Researcher: A lone aspartate stands out at a helical site it shares with arginines and small or hydrophobic residues. The site belongs to a ubiquinol-cytochrome C chaperone from Sphingomonas, possibly one domain of it, and the binder is a nanobody.

Target: MLRFLFRRLTNEPPRGQQLFDAVVGEARQPDWYTAGGVPDTLDGRFAMLATVCALVTVRLDSEADGAVISAALTERFIEAMDAEHRQLGLNDPTLGKRVRKMVGVLSRRVGEWRAVIAADGDWGAAARSSVYRGGDMSDTQLDFTVGRLRDLWSRLVRASGSALMEGRF

Starting binder: EVQLVESGGGQVETGGSLRLSCQASGSLSSFLLMAWFRQRPGKEREFVATIFINLNAITYGSSVKGRFTISRDNAKSTVYLQMNSLKPEDTAVYYCYAISYSEDSWGQGTQVTVSS

The two are predicted to dock like this:
């Protein structure tokens, strides 16, 4: 009986919440929207959130529990995208369409950044695609964003697995 | 059109193990996710496990967590469900399900029967 009460009274956040809060914190850094020139609009903020989330997801590839943590991070991202509170399930006749819309945004970014990072490829093209999505930016703004994304990746790689899970990177 | 072929079902005693396979007609990289669902006798189809292909993210239904493991082999375009510590309650038709960027598809199902 008392153990049930203690478990029910534990206010631990949902799994992956600390990491997702850090992702949101990074995506909200003002420099993306000032020096980086990302439009400070709902669409621009979302693109930045999805891009940061994608880099963290790529970083989790090297963690033993990475698959479980990536699932939790994906769940938090879907919750942030979907204003309507629905569970993914067979009773939703639009399940496939909703998954394609919500998960596809993240999956495309993860695939692109994984390839670019592995090959040390064209970070500028990836940033243009992921962050600006056909919006305007100057060469100076793009250079700033690429530099800050490289710095973010460096911080993610240097963070221990346990620090990362606590949102420290 | 995506085709999914399940295999590996059968009969096993309580506490035993089985591995289900779901082979896709195309590269796994073309999918957002692949999943296992099951339909127990007299019940609605229920979620068992999912792998989000490009995200390398995996989730399990609460009734199978710790006993079942989903995995994949990209070279064979196949997703697996390793089922350990099987119970009579795991008796069901197991279905493979996949969502690509353009469509979703169900396999035909494979029967798993766990005897006492």
């Amino acid at each position: 009986m008392l153990r049930f009460l203690f478990r029910r009274l534990t206010n631990e956040p949902p799994r992956g919440q600390q990491l997702f809060d850090a992702v949101v914190g990074e995506a909200r850094q003002p420099d993306w929207y000032t020096a980086g020139g990302v439009p400070d609009t709902l669409d621009g903020r979302f693109a930045m959130l999805a891009t940061v989330c994608a880099l963290v997801t790529v970083r989790l590839d090297s963690e033993a529990d990475g698959a479980v943590i990536s699932a939790a991070l994906t769940e938090r991202f879907i919750e942030a995208m979907d204003a309507e509170h629905r569970q993914l399930g067979l009773n939703d006749p639009t399940l496939g369409k909703r998954v394609r819309k919500m998960v596809g945004v993240l999956s495309r970014r993860v695939g692109e950044w994984r390839a670019v990072i592995a090959a040390d490829g064209d970070w500028g093209a990836a940033a243009r695609s992921s962050v600006y999505r056909g919006g305007d930016m100057s060469d100076t703004q793009l250079d700033f964003t690429v530099g800050r994304l490289r710095d973010l990746w460096s911080r993610l790689v240097r963070a221990s697995g346990s620090a990362l899970m606590e949102g420290r990177f | 059109e995506v085709q999914l072929v399940e295999s590996g079902g059968g009969q096993v005693e309580t506490g035993g193990s089985l591995r289900l396979s779901c082979q896709a007609s195309g590269s796994l990289s073309s999918f957002l996710l692949m999943a296992w669902f099951r339909q127990r006798p007299g019940k609605e189809r229920e979620f068992v496990a999912t792998i989000f292909i490009n995200l390398n993210a995996i989730t399990y239904g609460s009734s199978v967590k710790g006993r079942f493991t989903i995995s994949r082999d990209n070279a064979k375009s196949t997703v697996y469900l390793q089922m350990n510590s099987l119970k009579p309650e795991d008796t069901a038709v197991y279905y493979c399900y996949a969502i690509s960027y353009s469509e979703d598809s169900w396999g035909q199902g494979t029967q798993v029967t766990v005897s006492s």

Modeller: Every structure and binding outcome here is a prediction from modelled complexes, with nothing measured. Numbering is sequential along each chain, including the nanobody. At the start, binder residues 52 to 58 in CDR2 lie against the target's helices, flanked by contacts from CDR1, CDR3 and the framework.

Researcher: Suppose L55S goes into CDR2. What happens to binding?

Modeller: It is predicted to weaken. Leu55 packs against the target's Thr74, Leu106, Ser107 and Val110. With serine, the binder settles differently, and Ser55 touches target Ala72 and hydrogen-bonds to Arg15 and Glu75. Losing a hydrophobic anchor probably costs more than those bonds return.

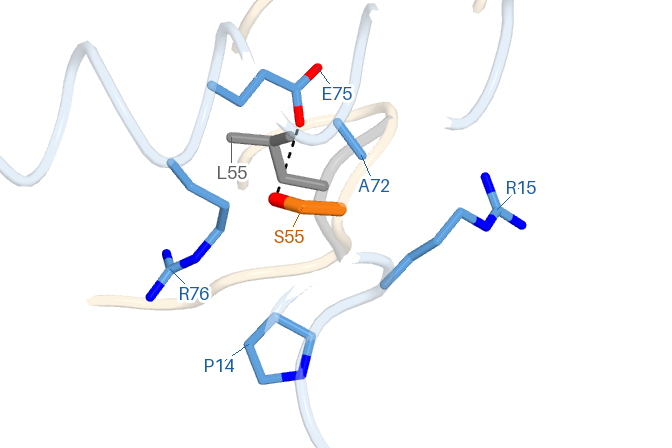
L55S near target Arg15, Ala72 and Glu75, with the old binder laid onto the new pose: old side chain gray, new one orange, target residues blue. Throughout, dashed lines are the polar contacts of just the one model drawn; only those that persist from model to model count as bonds in the text.

Researcher: Does N54I make it a weaker binder?

Modeller: No, a stronger one in the prediction. Ile54 keeps asparagine's contact with target Ser107 and its backbone hydrogen bond to Arg114, and adds packing on Val110. That nonpolar contact plausibly outweighs two lost elsewhere, from binder Leu32 to target Val99 and binder Ile99 to target Gly96. This variant becomes the current lead.

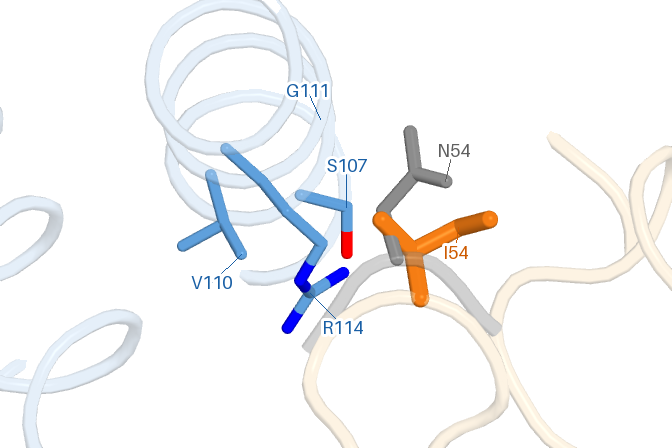
N54I with target Ser107, Val110 and Arg114.

Researcher: Do L32A, I58R and Y97R together compromise recognition?

Modeller: Yes, severely, by the prediction. In the current lead, Leu32 of CDR1 rests on target Arg100, Val103 and Gly104, Ile58 packs on Ala67 and pairs with its backbone, and Tyr97 has no steady contact. The variant finds no reliable placement. Lost packing or added charge could be responsible, but the swaps can't be separated.

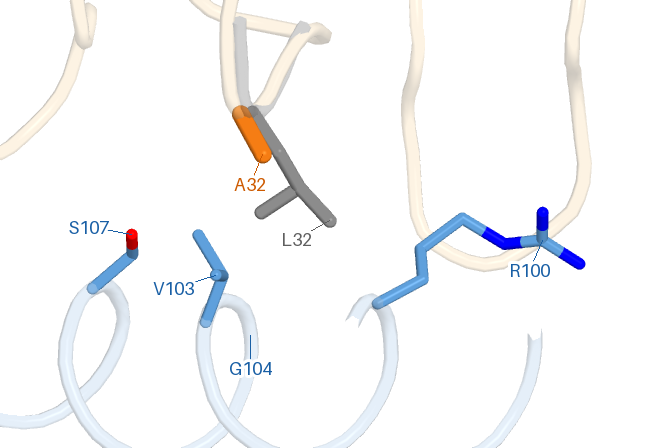
L32A laid onto the earlier pose, with target Arg100, Val103 and Gly104.

Researcher: Would a variant with F52Q, L55Y and Y101Q bind less well than the current lead?

Modeller: Yes, far less well, with no convincing modelled complex. Binder Phe52 normally covers target Val103, and Tyr101 in CDR3 lies on Gly104 and Arg108. Both rings go while position 55 gains one, so no single swap takes the blame.

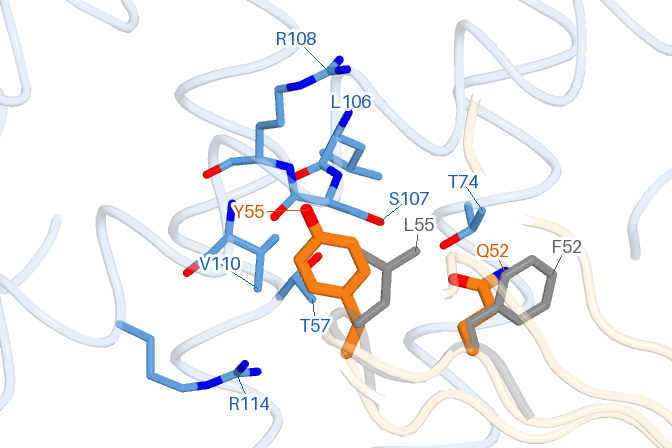
L55Y and F52Q laid onto the earlier pose, with target Thr74, Leu106, Ser107 and Val110.

Researcher: I'm tempted to drop N56R from the panel. Would I miss a better binder?

Modeller: Yes, keep it, as predicted binding improves. Asn56 hydrogen-bonds to target Asp61, whereas arginine forms a salt bridge with it and packs on Arg114. That brings like charges close, as also happens between binder Lys65 and target Arg15, but the gains apparently outweigh the repulsion. The current lead now carries N54I and N56R.

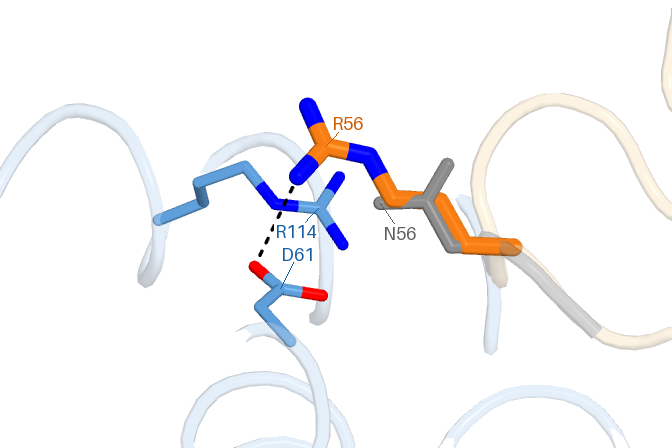
N56R with target Asp61 and Arg114.

Researcher: What would L55F do to binding?

Modeller: It would probably weaken sharply, and the binder has no dependable pose. Phenylalanine is hydrophobic too, but its rigid ring may not fit where leucine sits among target Thr74, Leu106, Ser107 and Val110.

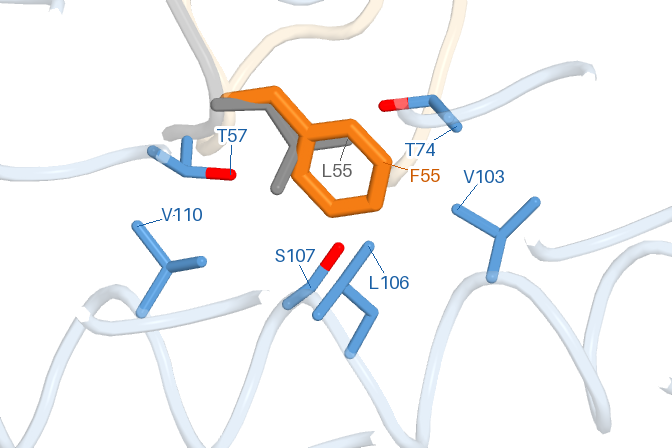
L55F with target Thr74, Leu106, Ser107 and Val110.

Researcher: Does L55I weaken the binder?

Modeller: No, predicted binding is about the same. Isoleucine keeps target Leu106 and Ser107, though it loses Thr74 and Val110. An aliphatic side chain of this size seems to be enough. Leu55 stays.

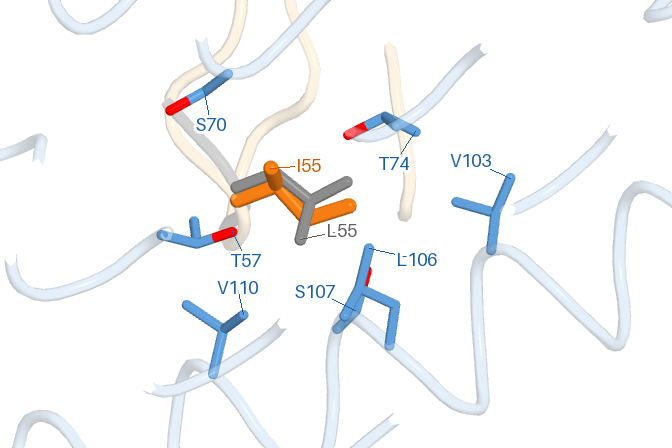
L55I with target Thr74, Leu106, Ser107 and Val110.

Researcher: Does M34I, in CDR1, compromise recognition?

Modeller: No, recognition looks essentially unaffected in the model. Neither methionine nor isoleucine makes steady contact with the target, and the current lead stands.

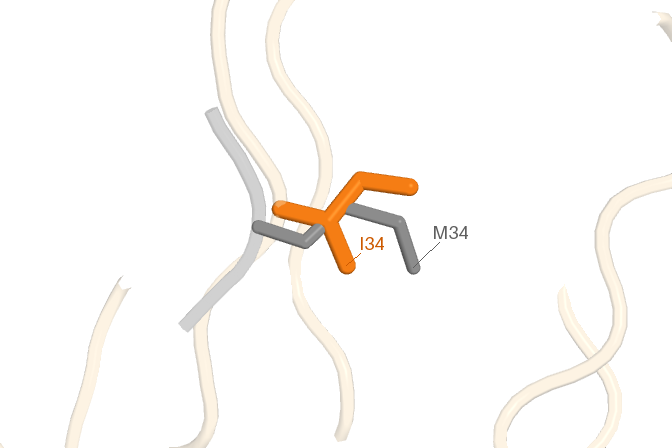
M34I, with no target residue close enough to draw.

Researcher: Would the S100T variant bind less well?

Modeller: No, it is expected to bind about as well. The binder's Ser100, in CDR3, only grazes the target's Arg100, and so does threonine. The extra methyl adds no evident contact, so serine remains.

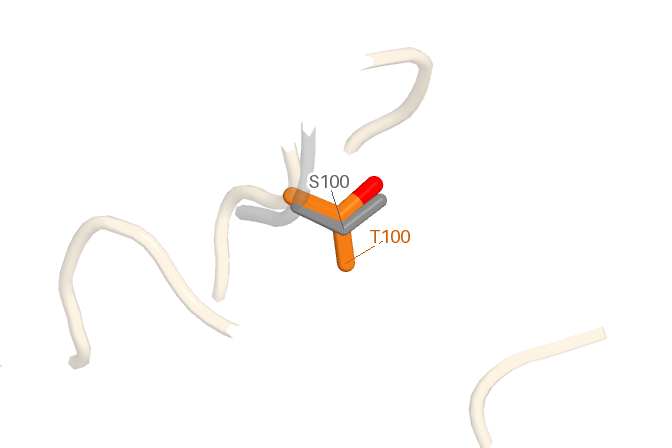
S100T, with no target residue close enough to draw.

Researcher: If I skip L55G, do I miss a better binder?

Modeller: No, skip it, since predicted binding falls steeply. Leucine's packing disappears and the binder shifts, with the Gly55 backbone hydrogen-bonding to target Arg15 and Glu75. The resemblance to serine suggests that the original pose needs nonpolar bulk here.

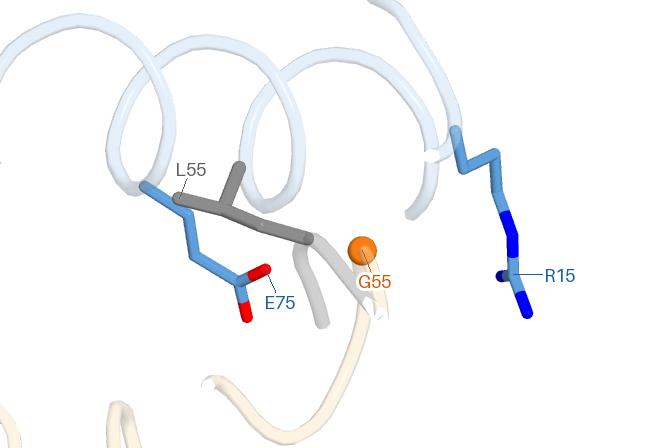
L55G near target Arg15 and Glu75, with the old binder laid onto the new pose.

Researcher: Suppose we introduce T59F, in CDR2. What happens?

Modeller: Binding would probably weaken. Thr59 only brushes target Ala71, while phenylalanine packs on Ala71 and Glu75. Binder Leu55 gains a backbone hydrogen bond to target Ser70, but Ile58 loses its backbone pairing with Ala67. The ring may nudge the loop out of its preferred register.

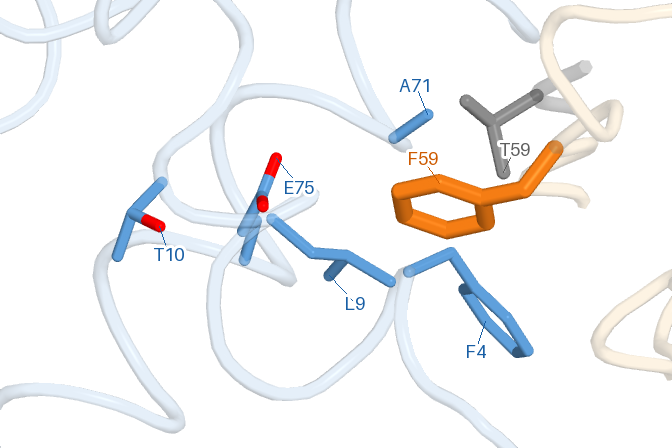
T59F with target Ala71 and Glu75.

Researcher: Does A57R make a weaker binder?

Modeller: Yes, a much weaker one in the prediction, with no settled pose. Ala57 sits against target Ser70 and Ala71, where a long, charged side chain probably has no room.

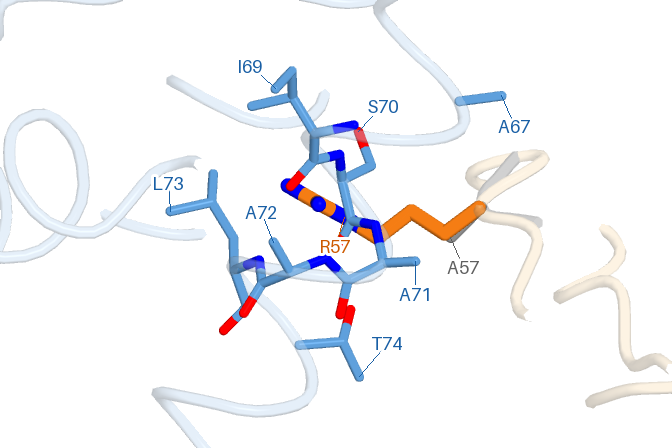
A57R laid onto the earlier pose, with target Ala67, Ser70, Ala71 and Thr74.

Researcher: Does I99Y, in CDR3, compromise recognition?

Modeller: Yes, predicted recognition suffers badly. Ile99 packs on target Arg100, but with tyrosine no reliable complex emerges. A broad aromatic ring may be the wrong shape for this spot.

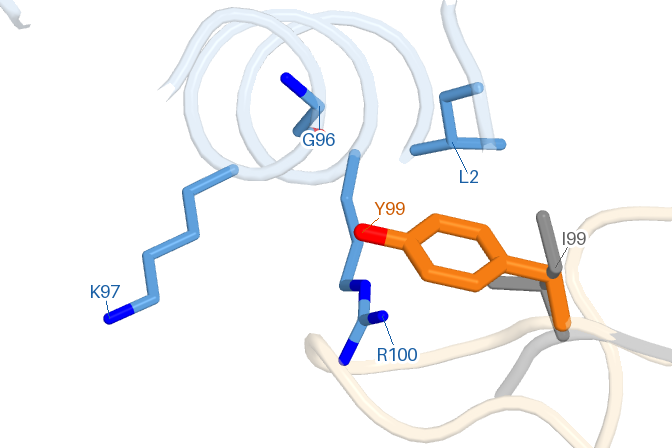
I99Y laid onto the earlier pose, with target Gly96, Lys97 and Arg100.

Researcher: Would R56K, I99T and S100D together bind less well?

Modeller: Yes, much less well by the prediction, and the placement is uncertain. The swaps alter the partner of target Asp61 and both binder residues beside target Arg100. Lysine keeps the positive charge and aspartate might seem to suit an arginine, yet the combination loses out. Which swap is responsible remains unclear.

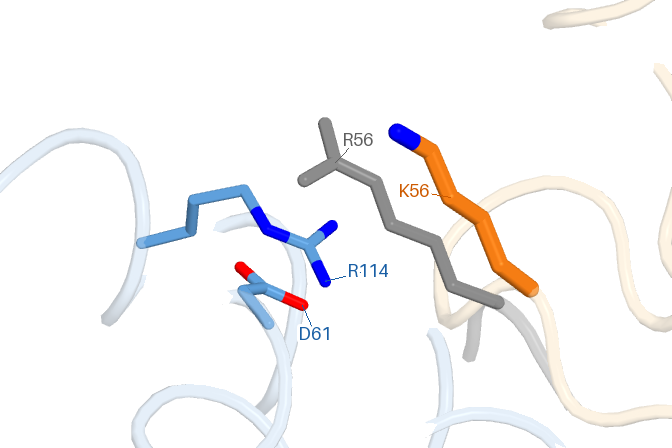
R56K laid onto the earlier pose, with target Asp61 and Arg114.

Researcher: I'm inclined to leave out S100Q. Would I miss anything?

Modeller: No, computed binding declines sharply and no trustworthy pose remains. Serine's glancing contact with target Arg100 doesn't explain that. Since threonine is tolerated, the loop may need a small residue here.

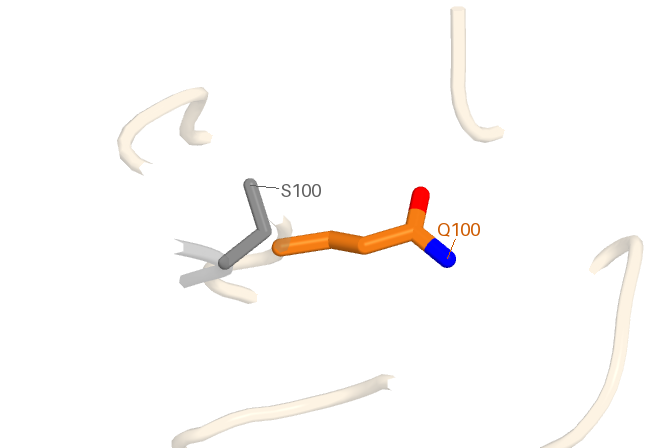
S100Q, with no target residue close enough to draw.

Researcher: Suppose M34I, I99M and S102E go in together. What happens to binding?

Modeller: It would likely improve. Ile34 still has no steady contact, Met99 packs on target Arg100 as isoleucine does, and Glu102, like serine, only skims that arginine. M34I alone changes little, which points toward the CDR3 swaps without separating them. Methionine's flexibility or glutamate's negative charge may help, but the contacts don't settle it. All three carry forward.

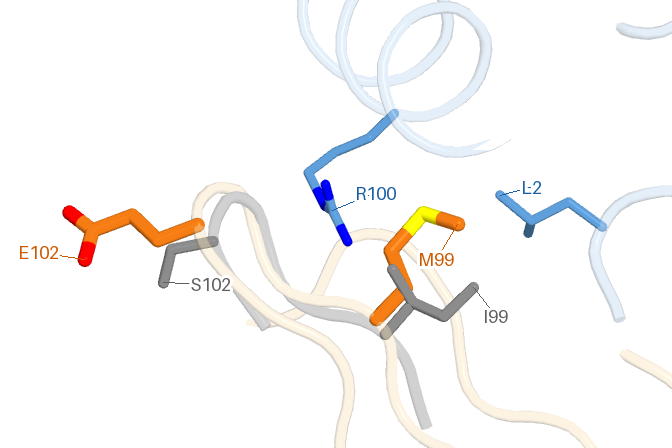
I99M and S102E with target Leu2 and Arg100.

Researcher: Which design comes out best overall?

Modeller: That one, with M34I, N54I, N56R, I99M and S102E. It is predicted to bind far better than the starting design, with a confidently modelled interface. Target Arg100 also takes a hydrogen bond from the backbone of binder Ser100 and a salt bridge from binder Asp104.

Final binder: EVQLVESGGGQVETGGSLRLSCQASGSLSSFLLIAWFRQRPGKEREFVATIFIILRAITYGSSVKGRFTISRDNAKSTVYLQMNSLKPEDTAVYYCYAMSYEEDSWGQGTQVTVSS

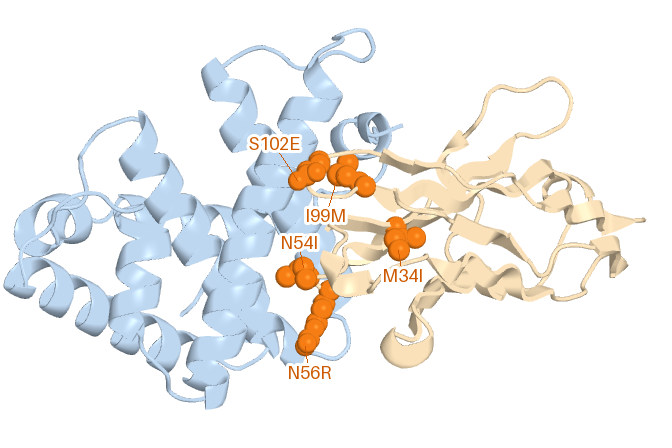
The final complex, with the target pale blue, the binder pale orange and side chains that differ from the start as orange spheres.

Researcher: So what does this target want from a binder?

Modeller: The predictions favor a close-fitting CDR2: isoleucine at 54 against target Val110, leucine or isoleucine at 55 against Leu106 and Ser107, arginine at 56 for Asp61, and a small residue at 57. They favor preserving Ile58's backbone pairing with target Ala67. Binder Leu32, Phe52 and Tyr101 supply further packing, though none is tested alone.

Around target Arg100, they favor a nonaromatic hydrophobic residue at binder position 99, a small one at 100 and acidic side chains nearby, although the value of that charge isn't isolated. They disfavor serine, glycine or phenylalanine at 55, arginine at 57, phenylalanine at 59, tyrosine at 99 and glutamine at 100.